# Fitting a helical minibinder to a Bacillaceae histidine kinase

The surface that this binder covers on a Bacillaceae histidine kinase is formed by two helical stretches and the loop at the start of the chain shown. It mixes aromatic and aliphatic side chains with charged groups and exposed backbone.

Target sequence: MEPVKKHVEEWRPYLYDVIQSKVDELRLLGYDHVTHDEVWNCLQKKVWRKSNEKTLHQVVQDVLHMSDRLFMSFLTVQVQQQDEELSQQIEALSQWEQDHKEVN

Starting binder, 65 residues: SKKKKEKLKEAIIKIIRKLIREALRVVRKIRARVKDEGKRRRKESELFKTLDVAIVEMEAALAAA

Predicted starting complex, target first:
């Protein structure tokens, strides 16, 4: 019998409780504010980038076996990208302020 | 009809989610009793492969609807 393979996003509606189990695990390890989306996005960026058509059991196993080290690595990259975006927003705001400084 | 297929798909998702919740209870028992990571992963994999079988059967029923 050949199992059904789907793009991983098609499995997500089945997986609420699996993802919640991982969120609970990460919260016990000290990641108090971890969300479902962060777990999912970590898997998409770190595990499923080039192998994103899978069976249900494969996706379940990928979620359950995602390590906290892999998750921390993902969060570190996310923070660096947010800092870069914030720096760009600050630079744009500073330029806007300079352009409008003739008031006062 | 398209509405009947969508209702059947929603019912299938709910059934599989219920089966997953039950399987996760077994996972907790496996993790409490089995400390070797490789052996634990194999037991968990076998448990969830039964869901692959259930999905094949339910997808066939959906396609026939």
């Amino acid at each position: 019998m050949e199992p059904v393979k789907k793009h991983v996003e098609e499995w997500r509606p089945y997986l609420y409780d699996v993802i919640q189990s991982k969120v609970d695990e990460l919260r016990l390890l000290g990641y108090d504010h971890v969300t479902h989306d962060e777990v999912w996005n970590c898997l998409q960026k770190k595990v499923w980038r080039k192998s994103n058509e899978k069976t249900l059991h494969q996706v379940v196993q990928d979620v359950l076996h995602m390590s906290d080290r892999l998750f921390m690595s993902f969060l570190t990259v996310q923070v660096q990208q947010q800092d870069e975006e914030l720096s760009q927003q600050i630079e744009a705001l500073s330029q806007w302020e300079q352009d409008h400084k003739e008031v006062n | 009809s398209k509405k009947k297929k969508e209702k059947l798909k929603e019912a299938i998702i709910k059934i599989i989610r219920k089966l997953i919740r039950e399987a996760l209870r077994v996972v907790r028992k496996i993790r409490a009793r089995v400390k070797d990571e490789g052996k634990r992963r194999r037991k968990e994999s076998e448990l969830f492969k039964t869901l692959d079988v259930a999905i094949v059967e339910m997808e066939a029923a959906l396609a026939a609807a």

The binder's first helix lies along target P13, Y14 and D17. Its second runs from target H65, past V60 and H57, to the loop bearing M1, P3 and K6. All structures and binding outcomes here are computer predictions, not measurements. Each trial edits the best design so far, called the reference, and is compared with it.

## 1. Positions 16, 41 and 48

Three edits come together: I to Y at position 16, R to N at position 41 and F to M at position 48. The variant is predicted to bind far worse. In the reference, I16 rests on target Y14, R41 meets target Q61 and H65, and F48 covers target H57, V60 and L64. The variant cannot be placed reliably, so the cause is unresolved.

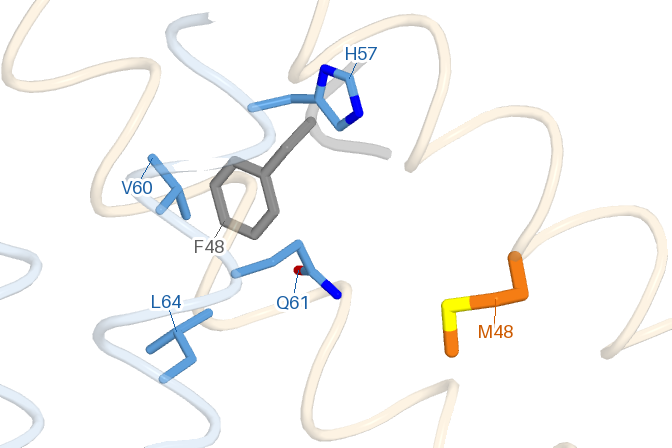
F to M at position 48, overlaid on the reference pose, with the old side chain gray, the new one orange and target H57, V60, Q61 and L64 blue. Dashes in these pictures mark polar contacts in a single prediction; a bond that most other predictions lack is treated as absent in the text.

## 2. Position 41

On its own, R to S at position 41 is predicted to be severely damaging. R41 lies against target H65 and hydrogen bonds through its backbone to target Q61, whereas the serine variant has no dependable placement. Serine retains the backbone groups, which suggests that the long, charged side chain is what matters.

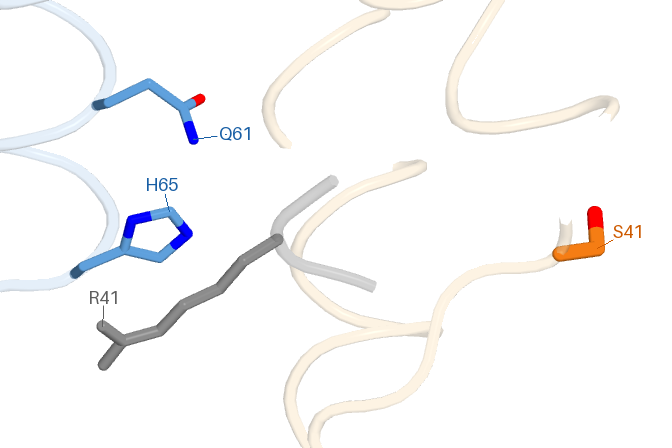
R to S at position 41, overlaid on the reference pose beside target Q61 and H65.

## 3. Position 62

With L to A at position 62, the binder is predicted to bind better, and this variant becomes the reference. Neither residue at this second-helix position makes lasting contact with the target, so contacts do not explain the gain.

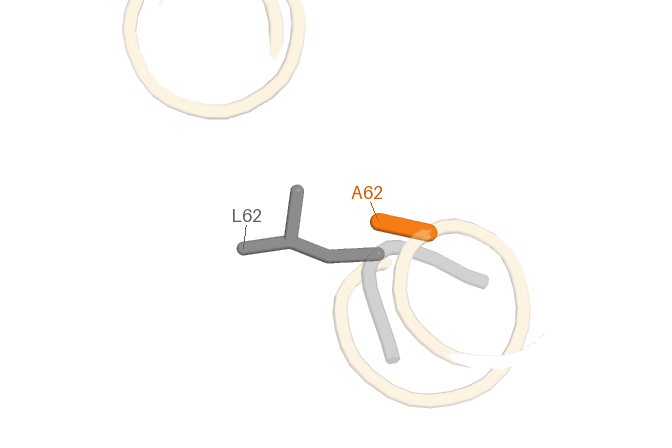
L to A at position 62, with no target residue near enough to draw.

## 4. Position 52

The predicted effect of D to Q at position 52 is strongly negative. D52, in the second helix, sits against target P3 and H57 and hydrogen bonds to the H57 backbone. Glutamine instead touches target P3, W11 and L56, bonding to the backbone of V4 and L56. Among other rearrangements, binder R17 loses its salt bridge to target D17. The short, charged aspartate probably fits this backbone site in a way that a longer, neutral amide cannot.

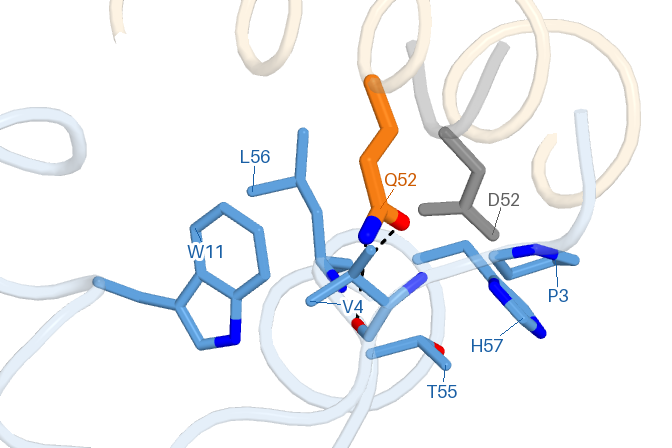
D to Q at position 52, among target P3, V4, W11, T55, L56 and H57.

## 5. Position 56

Changing V to I at position 56 is predicted to be tolerated, without gain, and valine stays. Both side chains rest on target M1 and V4, so the extra carbon appears to add little against this loop.

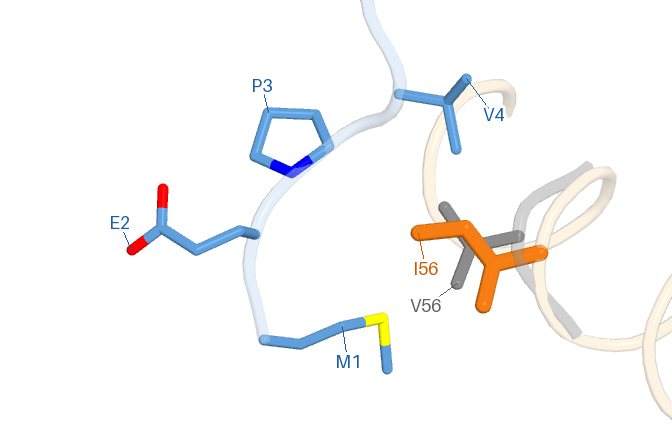
V to I at position 56, beside target M1, E2, P3 and V4.

## 6. Positions 48, 51 and 53

This trial combines F to V at position 48, L to A at position 51 and V to S at position 53. The modelled interface deteriorates sharply. In the reference, F48 covers target H57, V60 and L64, L51 meets target L56, and V53 grazes target M1. No reliable complex emerges after the edits, plausibly because together they strip too much nonpolar surface from the second helix.

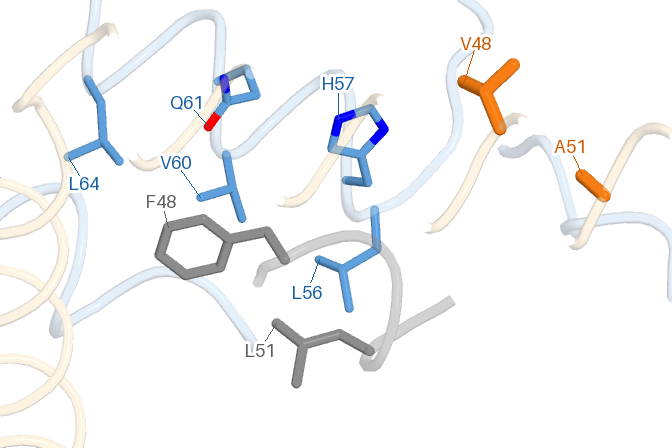
F to V at position 48 and L to A at position 51, overlaid on the reference pose near target L56, H57, V60, Q61 and L64.

## 7. Positions 41, 44 and 49

The edits are R to Y at position 41, E to Y at position 44 and K to S at position 49. Predicted binding is much worse, and the binder's placement becomes uncertain. Beforehand, R41 contacts target H65, E44 brushes target Q61 and H65, and K49 leans on target H57. Trial 2 suggests that losing R41 could suffice, though the other edits may contribute.

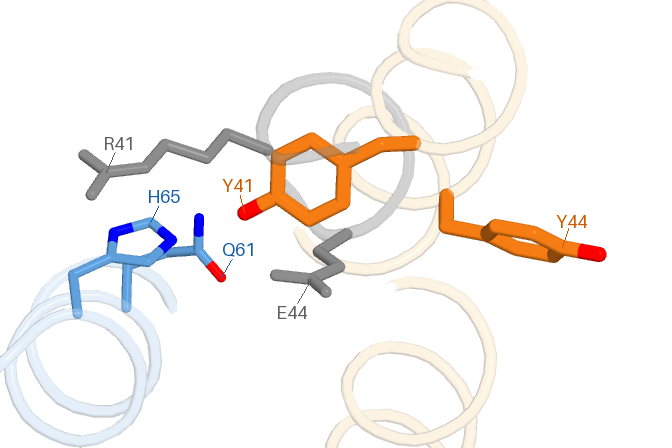
E to Y at position 44 and R to Y at position 41, overlaid on the reference pose by target Q61 and H65.

## 8. Positions 10, 54 and 55

Together, E to K at position 10, A to I at position 54 and I to F at position 55 are predicted to be advantageous, and all enter the reference. Positions 10 and 54 have no persistent target contact before or after. I55 touches target W11 and Y14, and F55 keeps these while reaching V4 and K6. Binder D52 also gains a hydrogen bond to target T55. The larger ring may fill this aromatic site more fully, but its contribution is not isolated.

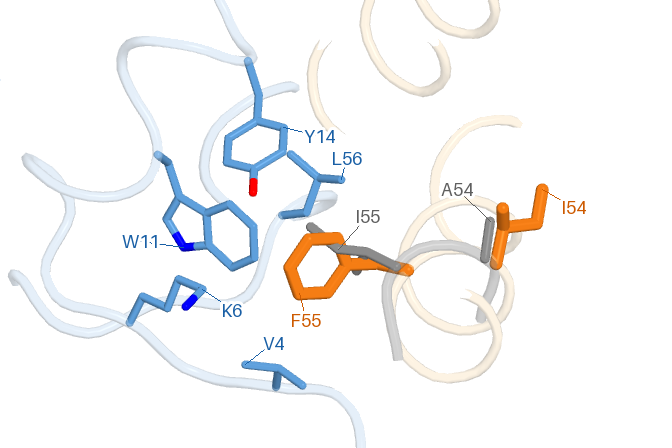
I to F at position 55 and A to I at position 54, with target V4, K6, W11, Y14 and L56.

## 9. Position 33

After R to T at position 33, predicted binding is about the same, and the reference stands. Neither side chain at this first-helix position engages the target steadily.

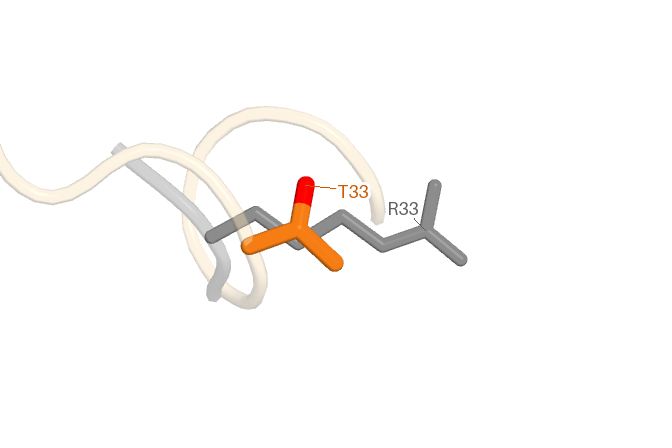
R to T at position 33, with no target residue within drawing range.

## 10. Positions 13, 17 and 48

Here I to V at position 13 accompanies R to G at position 17 and F to Y at position 48. The combination is predicted to be highly damaging, leaving no trustworthy bound arrangement. In the reference, I13 contacts target P13 and Y14, R17 lies along target Y14 and Y16 and pairs with D17, and F48 covers target H57, V60 and L64. Glycine removes a charge and may weaken the helix, while tyrosine brings a hydroxyl to a largely nonpolar patch. These possible causes cannot be separated.

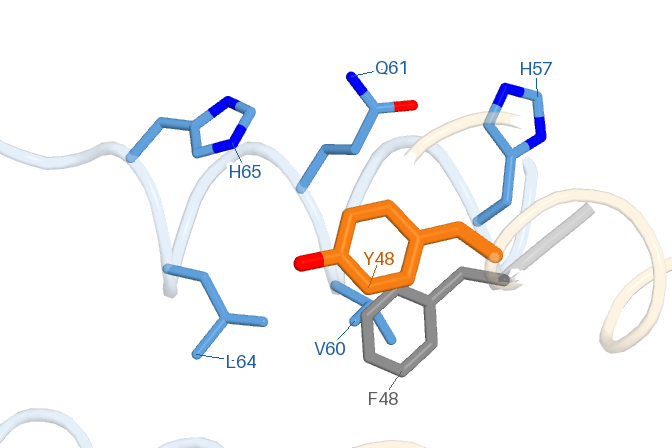
F to Y at position 48, with target H57, V60, Q61, L64 and H65.

## 11. Position 48

With F to L at position 48 alone, the modelled interface improves, and leucine is carried forward. Where the ring touches target H57, V60 and L64, leucine touches V60 and Q61. Binder L24 trades target D17 and S21 for L64, and binder F55 gains target L56. A smaller hydrophobic side chain may let both helices settle more snugly.

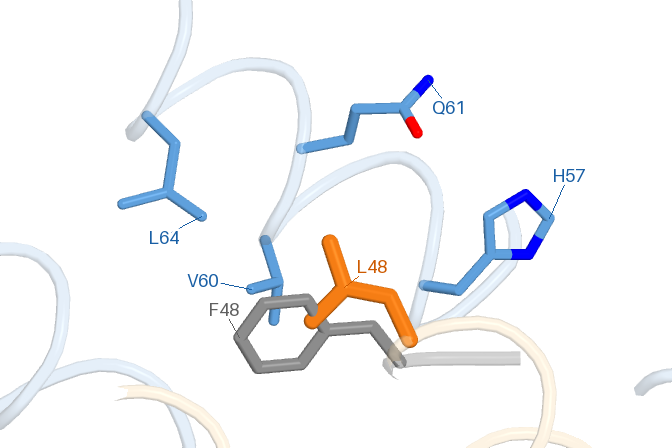
F to L at position 48, with target H57, V60, Q61 and L64.

## 12. Position 13

The predicted effect of I to L at position 13 is neutral, so isoleucine remains. Both isomers lie against target P13 and Y14, which seem to accept either branching pattern.

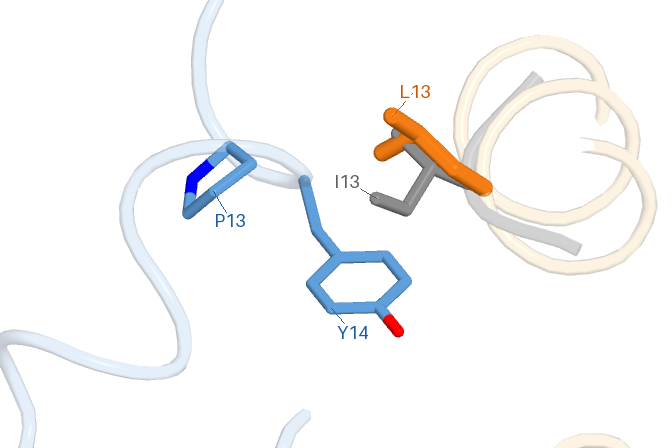
I to L at position 13, beside target P13 and Y14.

## 13. Position 21

The edit R to A at position 21 is predicted to be tolerated but brings no advantage, and is not kept. Alanine still touches target D17 but loses arginine's salt bridge to it. Binder R17 also pairs with that aspartate, which may make this bridge dispensable.

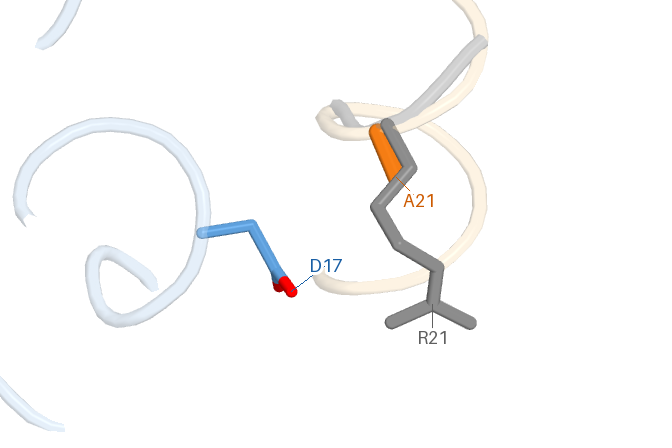
R to A at position 21, next to target D17.

## 14. Position 14

Changing K to E at position 14 leaves the modelled interface essentially as good as before, and lysine stays. Neither residue holds a target contact, which probably explains why reversing the charge matters so little.

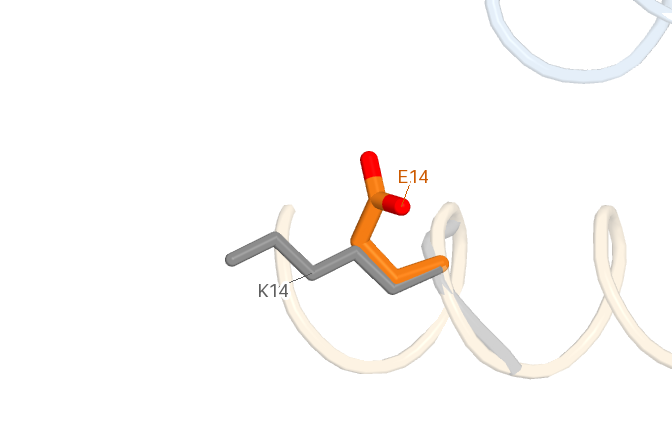
K to E at position 14, with no target residue close enough to show.

## 15. Positions 23, 48 and 59

The variant carries A to L at position 23, L to H at position 48 and E to K at position 59. It is predicted to bind far worse and cannot be positioned with confidence. In the reference, A23 has no stable target partner, L48 meets target V60 and Q61, and E59 forms a salt bridge with target K6. A polar histidine beside V60 and a lysine repelling K6 are both plausible causes.

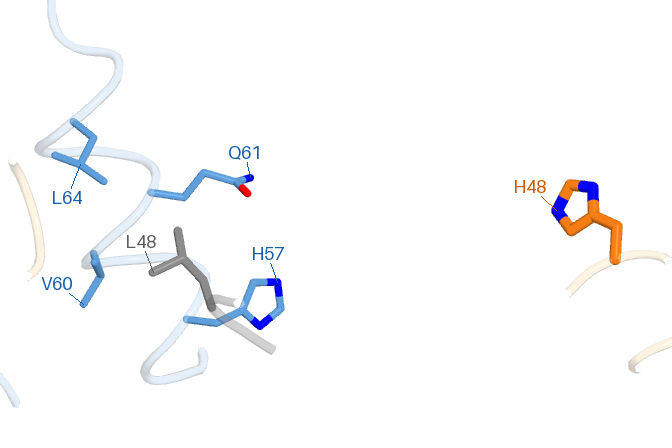
L to H at position 48, overlaid on the reference pose near target H57, V60, Q61 and L64.

## 16. Positions 12, 16 and 21

The first helix receives I to F at position 12, I to Q at position 16 and R to Y at position 21. The predicted effect is negative. F12 engages target Y14 more fully than I12 does, and Q16 keeps isoleucine's contact with that ring. Y21 only grazes target D17, losing the salt bridge, and binder E59 loses its bridge to target K6. The added packing apparently fails to offset the lost charge pairs or the polarity at position 16.

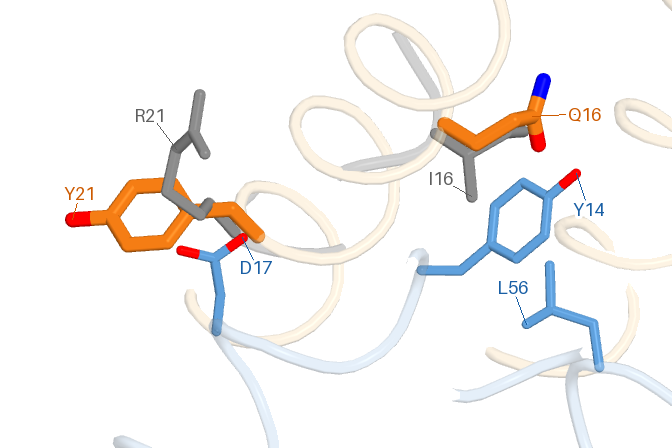
I to Q at position 16 and R to Y at position 21, with target Y14, D17 and L56.

## 17. Position 53

With V to A at position 53, predicted binding hardly changes, and valine is retained. Alanine gives up valine's contact with target M1, suggesting that this contact contributes little.

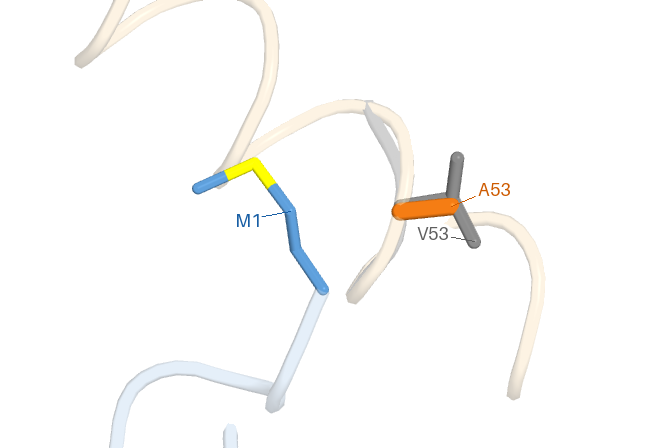
V to A at position 53, near target M1.

## 18. Positions 24, 28 and 51

This trial joins L to K at position 24, R to A at position 28 and L to P at position 51. The modelled interface deteriorates greatly, with no credible placement remaining. In the reference, L24 rests on target V18 and L64, R28 skims target S21, and L51 contacts target L56. Burying a charge or disrupting the second helix with proline could each explain the loss.

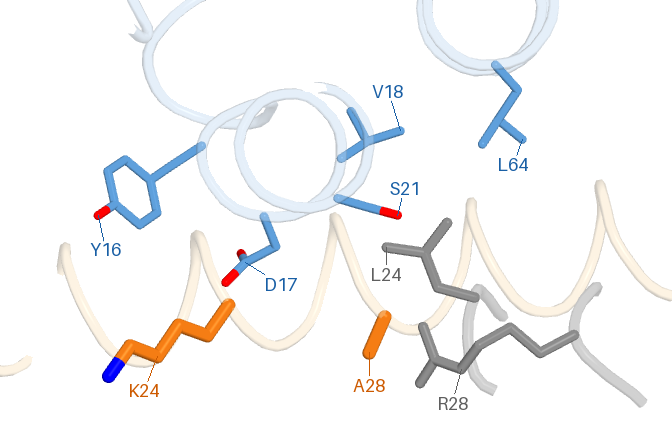
L to K at position 24 and R to A at position 28, overlaid on the reference pose with target Y16, D17, V18, S21 and L64.

## The resulting design and the target's preferences

The best design comes from trial 11 and is predicted to bind far better than the start. It carries K10, L48, I54, F55 and A62.

Final sequence: SKKKKEKLKKAIIKIIRKLIREALRVVRKIRARVKDEGKRRRKESELLKTLDVIFVEMEAAAAAA

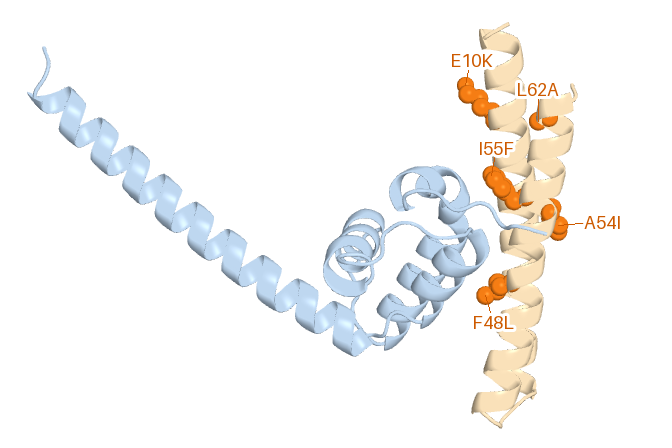
The whole final complex, with the target pale blue, the binder pale orange and side chains that differ from the start as orange spheres.

The predictions favor a hydrophobic face shared by both binder helices. On the first, I13 and I16 meet target Y14, with leucine equally acceptable at 13, while I20 and L24 cover target V60, V18 and L64. On the second, leucine is preferred to phenylalanine at 48, and L51 meets target L56. Aromatic F55 fits beside target W11 and Y14, although its predicted benefit is seen only alongside other edits.

Among polar binder residues, the predictions favor aspartate over glutamine at 52, against the backbone of target L56 and H57. They also favor keeping R41, even though it is not among the final steady contacts. Binder R17 and E59 complement target D17 and K6, but neither is tested alone. Positions 14, 21, 33, 53 and 56 accept the single edits tried, and alanine at 62 helps for reasons the contacts do not reveal.

The clearest edits to avoid are R to S at position 41 and D to Q at position 52. Combined edits also caution, less directly, against polar groups in the hydrophobic face, shrinking several of its side chains at once, reversing the charge at 59, and placing glycine or proline within the helices.